The starting design is a 122-residue nanobody that finds no well-defined place on its target, a putative sterol carrier protein from Flammeovirgaceae. All structures here are predicted, and the binding outcomes are computed from them, not measured.

Target sequence: MENVTVEEIMKSYQVRFLKDKAEGKTLCIQFDISGEGGKAFTLQIQNGTLETIEGLEGNADCVMSATAENYIQLETGVLNPVTAMFTGKVKASNMLKVTEFTSLFRGFVSVKNEGLI

Starting nanobody: QVQLQESGGGLVQAGGSLRLSCAASGNTSNIYVMGWYRQAPGKEREFVASINRYGEIEYADSVKGRFTISRDNAKNTVYLQMNSLKPEDTAVYYCAVVRLLRGSLYVVSFYWGQGTQVTVSS

A model of the two together, with the target as the first chain:
């Protein structure tokens, strides 16, 4: 999967969001994506709605940190999440919240293969 | 539910070698990755090396070319061959294991050993 950017992945979360599973949930995840092509952004989930905010905003339930290269590799399936966490290539401040987050979204590769992004 | 038994630590002169072992026992089903971290006094625990169930290997840059990780799947045992040891390799070395729960890369249990001291004298 070539030419994927952090911005493309960030915008994809709106398409990937599982609104029905997010009913009654509140979750704030900050993404501190560093390096060339990196971007800081926040996903705020509130009772079945998703807002994407530029920057590290609000009181995060979890902060995800990675270089742009590692983040893109994670989201495109080149780097699996266990290897990413075990080696420190992707860091998360609260793994329980990572698990909750992943349950509320479809995978990037899945929606891209379906032509939805 | 997983017990980790480390061995092979000790005192060695700079330029020397040590071989660490870590055997996993108990509920060893669905072990995905095994590896090593280390922690020197006053420093954060840092990644050293890992090997996953498919044989894919990762090393920290600081040990690449000097350390070799290997695994005996039948024994659920991971080994770290440490060559060309330097005083800066002095640390407590921890075995670490990740099990997948329900077959998912997103639902995991992380287990740590008690650590084994490696001391490299100049």
């Amino acid at each position: 999967m070539e030419n994927v950017t952090v911005e493309e992945i960030m915008k994809s979360y709106q398409v990937r969001f599982l609104k029905d599973k997010a009913e009654g949930k509140t979750l704030c995840i900050q993404f501190d994506i560093s390096g060339e092509g990196g971007k800081a952004f926040t996903l705020q989930i509130q009772n079945g709605t998703l807002e994407t905010i530029e920057g590290l905003e609000g009181n995060a339930d979890c902060v995800m940190s990675a270089t742009a290269e590692n983040y893109i590799q994670l989201e495109t399936g080149v780097l699996n999440p266990v290897t990413a966490m075990f080696t420190g290539k992707v860091k998360a401040s609260n793994m329980l919240k990572v698990t909750e987050f992943t349950s509320l979204f479809r995978g990037f590769v899945s929606v891209k293969n379906e032509g939805l992004i | 539910q997983v017990q980790l038994q480390e061995s092979g630590g000790g005192l060695v002169q700079a330029g020397g070698s040590l071989r660490l072992s870590c055997a996993a026992s108990g509920n060893t089903s669905n072990i995905y990755v095994m590896g090593w971290y280390r922690q020197a006094p006053g420093k954060e625990r840092e990644f050293v090396a890992s090997i996953n169930r498919y044989g894919e290997i990762e090393y920290a840059d600081s040990v690449k070319g000097r350390f070799t990780i290997s695994r005996d799947n039948a024994k659920n045992t991971v080994y770290l061959q440490m060559n060309s040891l330097k005083p800066e390799d002095t640390a407590v070395y921890y075995c670490a294991v990740v099990r997948l729960l329900r077959g998912s890369l997103y639902v995991v249990s992380f287990y740590w050993g008690q650590g084994t001291q490696v001391t490299v004298s100049s």

Residues are numbered sequentially along each chain, not by an antibody scheme. Every replacement is in the binder, and each variant is built on and compared with the template, meaning the best design so far.

Would the Tyr32Ile/Tyr106Gly/Val107Met variant hurt the binder's grip on the target? Yes, it is predicted to weaken binding. It removes an aromatic ring from each of the loops CDR1 and CDR3 and lengthens the side chain at 107. Neither design settles reliably on the target, so contacts cannot explain the decline, and the starting design remains the template.

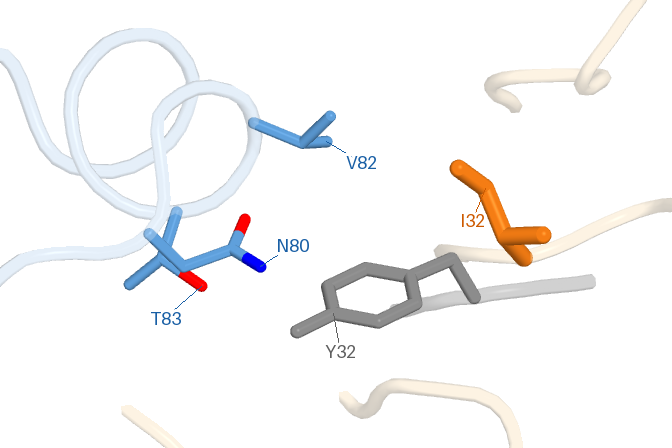
Tyr32Ile near target Asn80, Val82 and Thr83, with the old side chain gray, the new one orange and target residues blue. Each close-up shows one of several predicted models, with close polar atoms joined by dashes; a bond that most other predictions lack is treated as absent in the text.

Does Asn52Gly/Leu105Ile/Tyr106Phe cost us anything in binding? Yes, some predicted binding is lost. CDR2 gives up an amide side chain, while CDR3 has its branching shifted at 105 and loses a hydroxyl at 106. The binder's placement stays too uncertain to suggest a cause, and the variant is dropped.

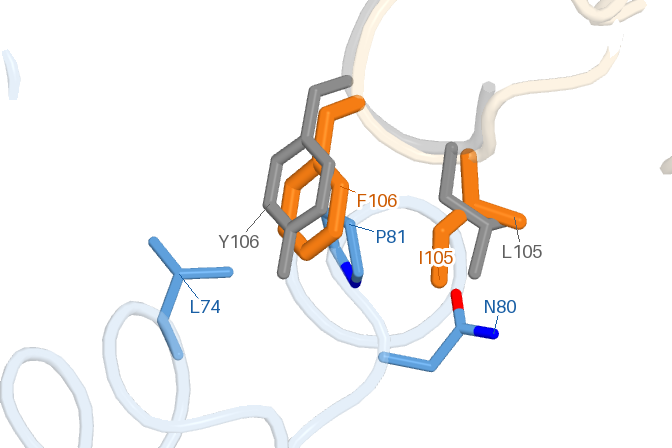
Tyr106Phe and Leu105Ile near target Leu74, Asn80 and Pro81, with the old binder laid onto the new pose.

Does the Glu58Tyr/Val98Ile/Val108Ile variant enhance binding? No, it reduces modelled binding. An acid in CDR2 becomes aromatic and two CDR3 valines each grow by a carbon. There is still no dependable interface to interpret, and the template stands.

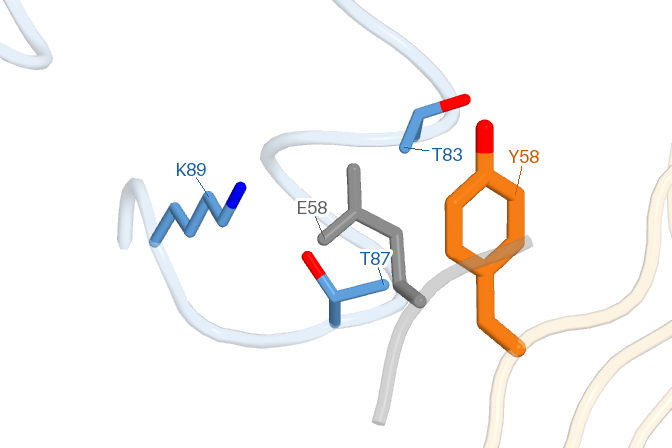
Glu58Tyr with target Thr83, Thr87 and Lys89.

What is the expected outcome of Tyr32Met/Gly35Asp/Tyr106Phe? Probably diminished binding. CDR1 trades a ring for a flexible chain and acquires a charge, while CDR3 loses a hydroxyl. With no settled arrangement before or after, the reason is unknown, and none of the three is kept.

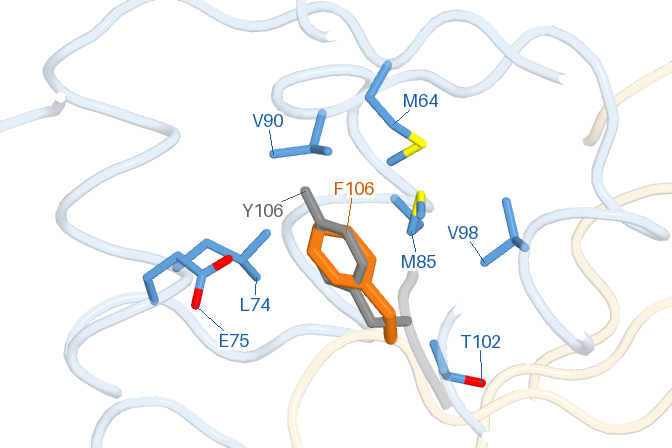
Tyr106Phe with target residues including Leu74, Met85 and Val98, the old binder overlaid on the new pose.

Would Tyr32Phe/Ser50Glu/Leu100Ile loosen the binder's grip? Yes, binding is computed to weaken. Each loop changes, with a hydroxyl removed in CDR1, an acid added in CDR2 and a leucine swapped for its isomer in CDR3. No trustworthy contacts emerge to explain the result, and the template is unchanged.

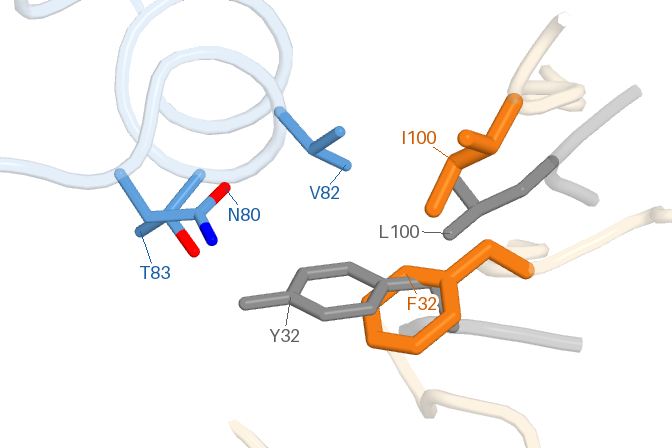
Tyr32Phe and Leu100Ile beside target Asn80, Val82 and Thr83.

Does Tyr32Leu/Ala96Ile/Val108Thr cost any binding? Yes, predicted binding falls. CDR1 loses its ring at 32, and CDR3 becomes bulkier at 96 and more polar at 108. The binder again lacks a clear seat, so no single replacement can be blamed, and all are discarded.

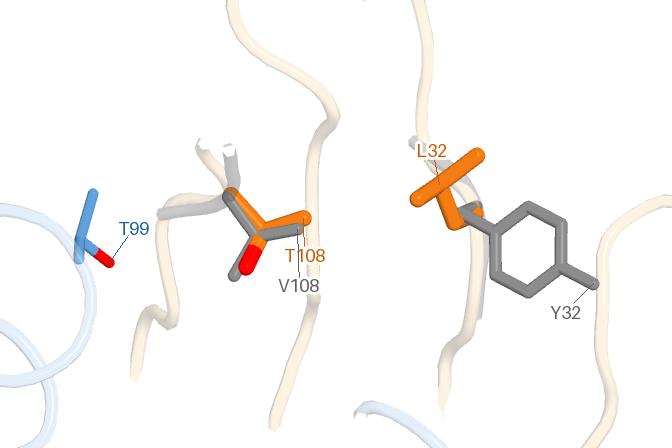
Tyr32Leu and Val108Thr with target Thr99, the old binder superimposed on the new pose.

Does the Val33Tyr/Glu58Asp/Ser104Asn variant enhance binding? Yes, it enhances predicted binding, and the binder now takes a definite position. In CDR1, Tyr33 lies against Val82, Thr83 and Phe86 on a target helix. In CDR2, the shorter acid Asp58 meets target Thr87, while Asn104 in CDR3 makes no lasting contact.

A broad ring suits this largely nonpolar helix face, so 33 and 58 are likelier contributors than 104, although none is tested alone. This variant becomes the template.

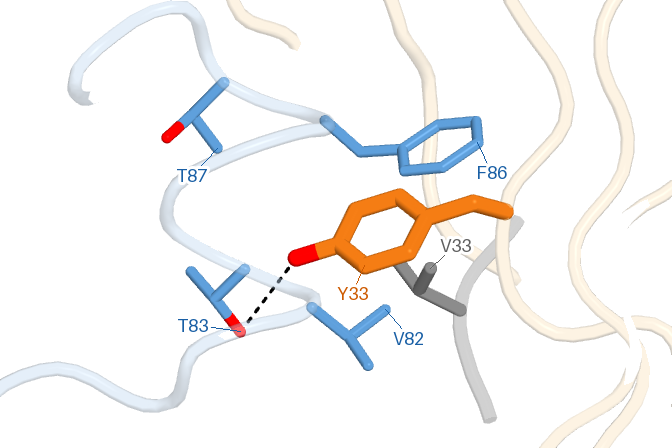
Val33Tyr with target Val82, Thr83, Phe86 and Thr87.

What outcome is expected from Tyr33Val/Val98Ala/Val108Phe? Probably improved binding. Back at valine, binder position 33 keeps target Phe86 but lets go of Val82 and Thr83. In CDR3, Ala98 likewise keeps Phe86 and releases Val82. Meanwhile Phe108 spreads across target Pro81, Val82, Met85 and Met95, where valine reached only Val82.

The binder also shifts. Its Tyr32 now hydrogen-bonds to target Asn80 and leans on Val82. Framework Tyr37 moves its hydrogen bond from the backbone of target Met85 to that of Phe86, though it no longer packs against Phe86, and framework Phe47 leaves target Gly88. Plausibly, two smaller side chains let the helix reseat while the new ring covers a patch of pliable, hydrophobic methionines. All three replacements enter the template.

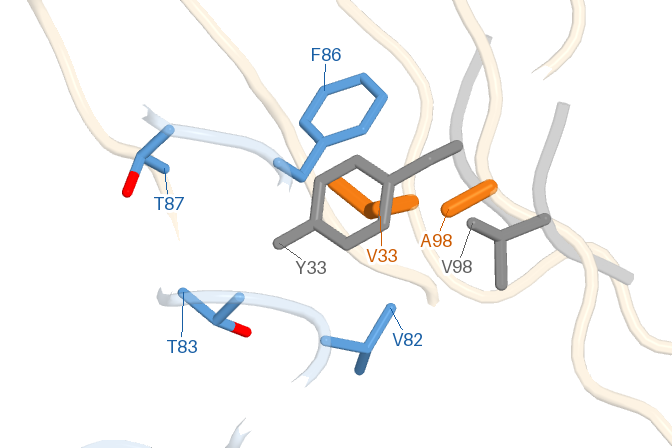
Tyr33Val and Val98Ala with target Val82, Thr83, Phe86 and Thr87.

Would Asp58Asn/Ala98Ile/Gly103Arg hurt the binder's grip? Yes, it is predicted to weaken binding. In the template, Asp58 forms a salt bridge with target Lys89. Neutral Asn58 still touches target Thr87 but cannot pair charges. Ile98 reaches target Val82 as well as Phe86, yet binder Leu100 loses Val82 and binder Phe110 loses Met85. Arg103 in CDR3 has no steady partner.

The missing salt bridge, crowding by isoleucine, or both could be responsible. The variant is set aside.

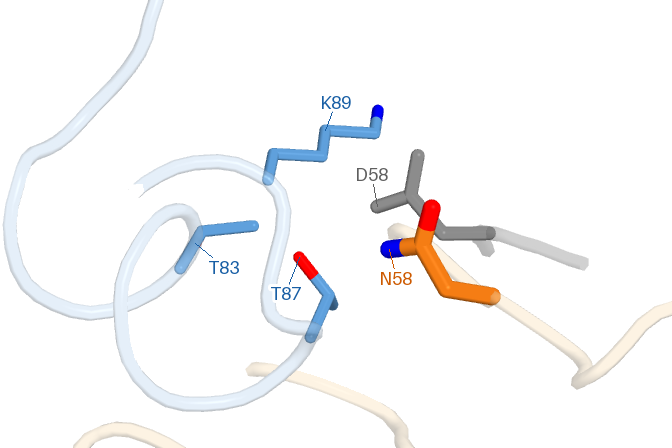
Asp58Asn beside target Thr83, Thr87 and Lys89.

Does Ser50Gly/Leu105Phe/Phe108Leu cost us anything? Yes, a great deal of predicted binding is lost, along with any reliable placement. In the template, Ser50 rests against target Phe86, Leu105 grazes target Asn80, Pro81 and Val82, and Phe108 covers the methionine patch. Shrinking 50 and 108 may remove useful packing, and a ring at 105 may fit poorly, but these effects cannot be separated. The template stays.

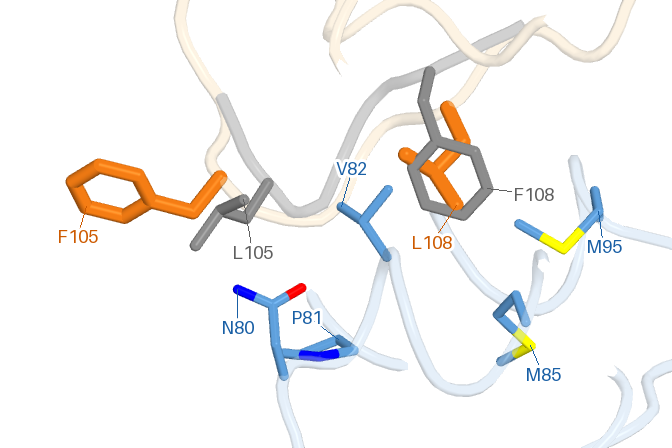
Phe108Leu and Leu105Phe with target Asn80, Pro81, Val82, Met85 and Met95.

Does the Leu105Pro/Ser109Lys variant enhance binding? No, modelled binding is about the same. Pro105 brushes target Pro81 and Val82 much as leucine does, dropping only a faint touch on Asn80. Binder position 109, also in CDR3, has no steady contact as serine or lysine. Both sites seem peripheral, and the variant is not adopted.

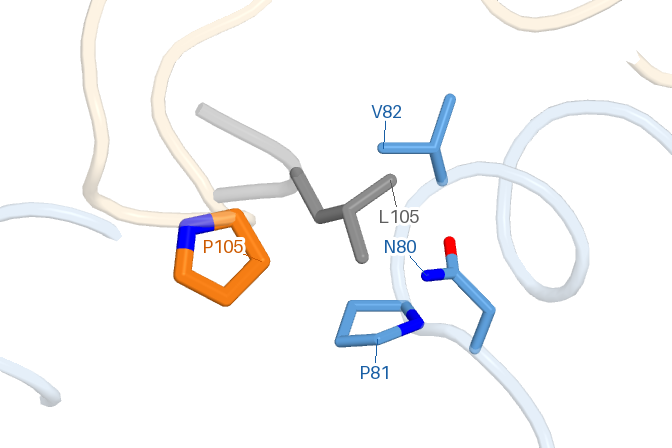
Leu105Pro near target Asn80, Pro81 and Val82.

What is the expected outcome of Asp58Phe/Tyr106Val/Phe110Arg? Probably greatly diminished binding, with the binder no longer clearly placed. Phenylalanine at 58 cannot form the salt bridge to target Lys89. Valine at 106 removes the ring lying on target Pro81, and arginine at 110 puts a charge where a ring met target Met85 and Phe86. Any of these mismatches could contribute, and none is carried forward.

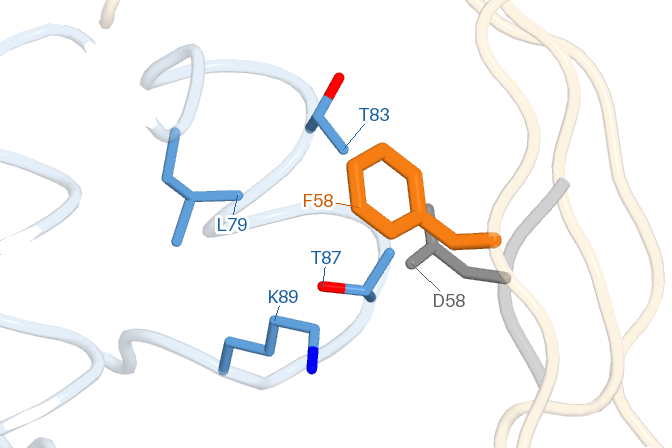
Asp58Phe with target Leu79, Thr83, Thr87 and Lys89.

Would Leu105Pro/Val107Asp hurt the binder's grip? No, binding is expected to hold steady. Pro105 again skims target Pro81 and Val82, and neither valine nor aspartate at 107 engages the target, which may be why a charge is tolerated there. Between them, binder Tyr106 picks up target Val98 without evident benefit. The template is retained.

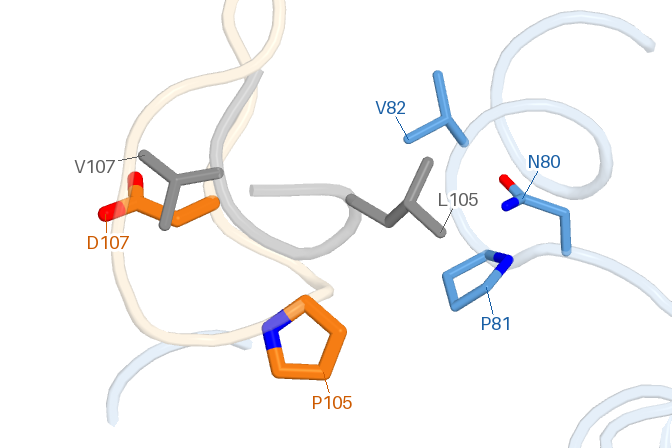
Leu105Pro and Val107Asp with target Asn80, Pro81 and Val82.

Does Tyr32Gly/Val97Leu/Tyr106Gln carry a cost in binding? Yes, computed binding drops. Glycine at 32 forfeits both the hydrogen bond to target Asn80 and the packing against Val82. Leu97 in CDR3, like valine, only grazes target Phe86, and Gln106 still meets target Pro81. Elsewhere, binder Asn52 gains a hydrogen bond to target Thr83, while binder Ala98 loses Phe86.

Removing Tyr32, which offers polar and nonpolar contact in one side chain, is a plausible cause, though not an isolated one. The variant is dropped.

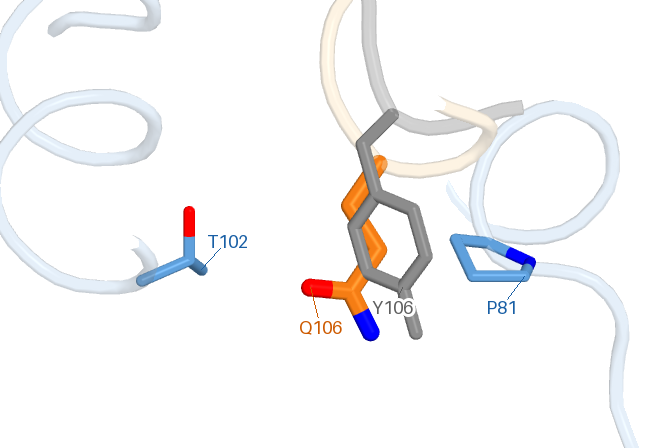
Tyr106Gln with target Pro81 and Thr102.

Does the Ala98Gln/Tyr106Trp variant enhance binding? No, it sharply reduces predicted binding and leaves the binder without a defined position. Ala98 sits against target Phe86, where a long polar glutamine may find neither room nor hydrogen-bond partners. Tryptophan may also be too large for the place Tyr106 occupies on target Pro81. Either could explain the loss, and neither is kept.

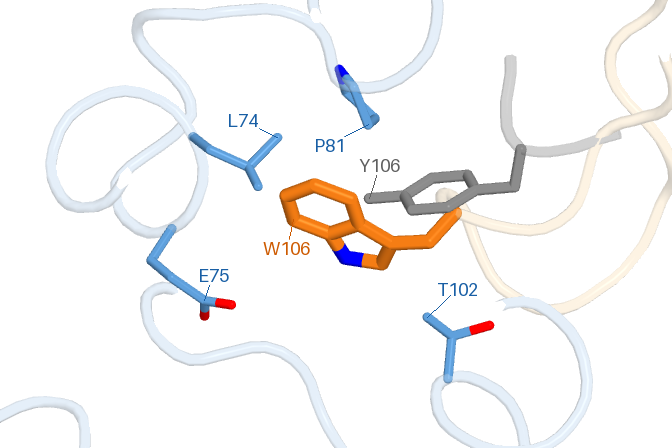
Tyr106Trp with target Leu74, Glu75, Pro81 and Thr102.

What should we expect from Leu105Pro/Val107Asp/Ser109Tyr? Probably unchanged binding. Pro105 lightly touches target Pro81 and Val82, Asp107 just reaches target Thr99, and Tyr109 finds no stable partner. Binder Tyr106 gains target Val98 as binder Leu100 loses target Val82. Positions 107 and 109 again appear tolerant, and the template stays as it is.

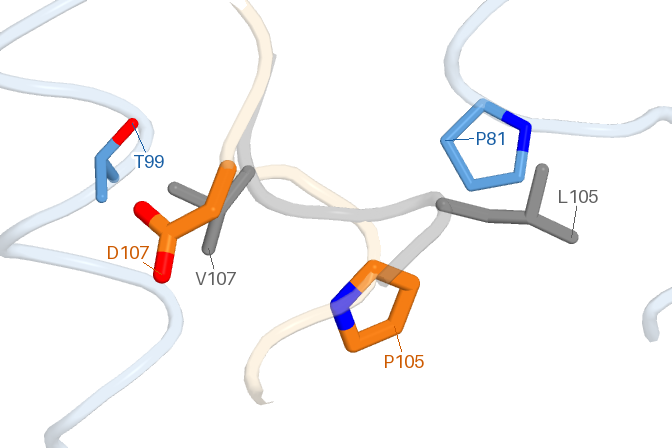
Leu105Pro and Val107Asp near target Pro81 and Thr99, with the old binder laid onto the new pose.

Would Asn52Asp/Gly103Arg/Leu105Pro hurt the binder's grip? No, it is predicted to improve it. Asp52 in CDR2 makes glancing contact with target Thr83, where asparagine had no steady partner. Pro105 now rests fully against target Pro81, which leucine only grazed, and binder Tyr106 again adds target Val98. Arg103 has no lasting contact.

Two proline rings can offer each other compact nonpolar surfaces, but earlier Pro105 variants bring no predicted gain. Asp52, Arg103 or the combination therefore seems to matter, in a way the contacts do not fully explain. All three join the template.

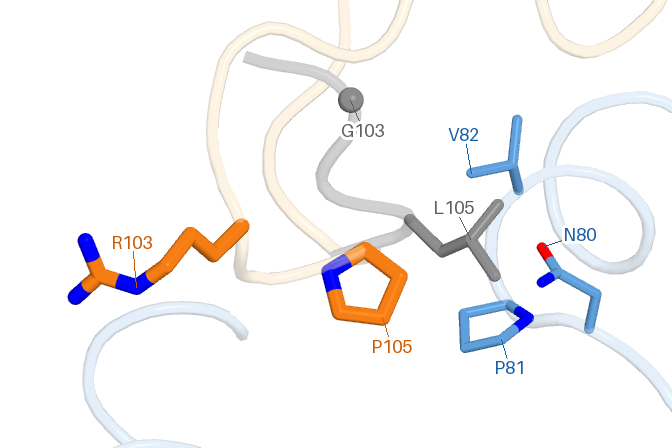
Leu105Pro and Gly103Arg with target Asn80, Pro81 and Val82.

Does Arg102Ser/Phe110Thr cost us anything in binding? No, it gains predicted binding. Position 102 in CDR3 has no steady contact before or after, and Thr110 gives up the contact that phenylalanine made with target Phe86. The contacts do not explain the gain, though it suggests that the ring at 110 is dispensable. Both replacements are kept.

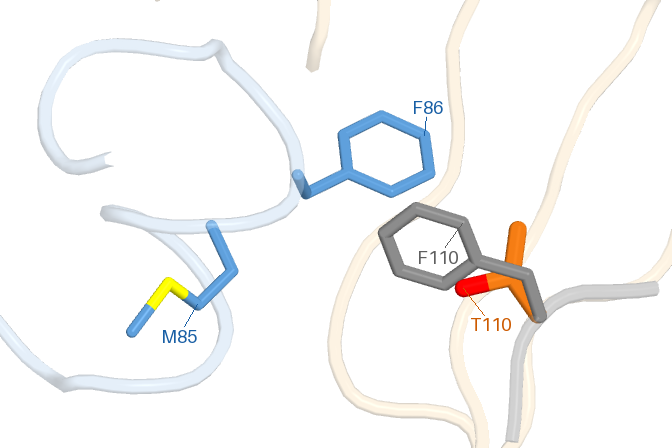
Phe110Thr with target Met85 and Phe86.

This last variant is the best overall, with a confidently modelled interface and far better predicted binding than the start. It carries Asn52Asp/Glu58Asp/Val98Ala/Arg102Ser/Gly103Arg/Ser104Asn/Leu105Pro/Val108Phe/Phe110Thr, position 33 having returned to valine.

Final nanobody: QVQLQESGGGLVQAGGSLRLSCAASGNTSNIYVMGWYRQAPGKEREFVASIDRYGEIDYADSVKGRFTISRDNAKNTVYLQMNSLKPEDTAVYYCAVARLLSRNPYVFSTYWGQGTQVTVSS

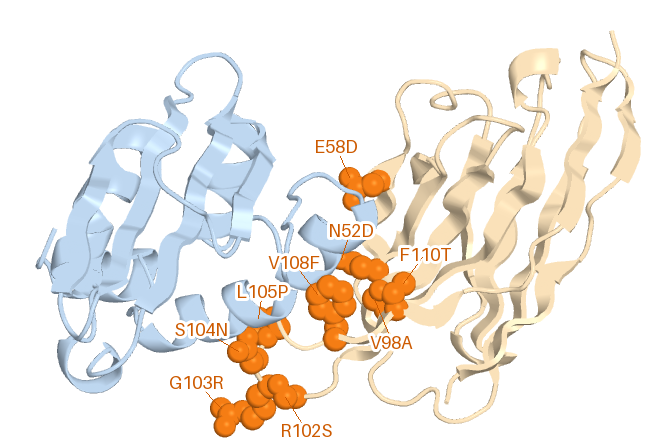
The final complex, with the target pale blue, the binder pale orange and side chains that differ from the start as orange spheres.

What, then, does this target want from a binder? The predictions favor a mostly nonpolar cradle for its helix from Pro81 to Thr87. Target Phe86 is surrounded by the binder's small Val33, Ser50, Ala96 and Ala98, with framework Phe47 alongside and Tyr37 hydrogen-bonding to its backbone. CDR3 supplies larger hydrophobic surfaces: Phe108 covers target Val82, Met85 and Met95, and Tyr106 spans target Pro81, Met85, Val98 and Thr102. Binder Leu100 and Pro105 add packing on target Val82 and Pro81, respectively. Two polar anchors complete the site, a tyrosine at 32 for target Asn80 and a short acid at 58 for target Lys89.

Because replacements always come in groups, the cautions are inferences. The predictions disfavor variants that enlarge binder Ala98, remove the charge at 58, or replace Tyr32, Tyr106 or Phe108. They leave more freedom at binder positions 107 and 109, which lie largely outside the interface, and they call for no aromatic ring at 110.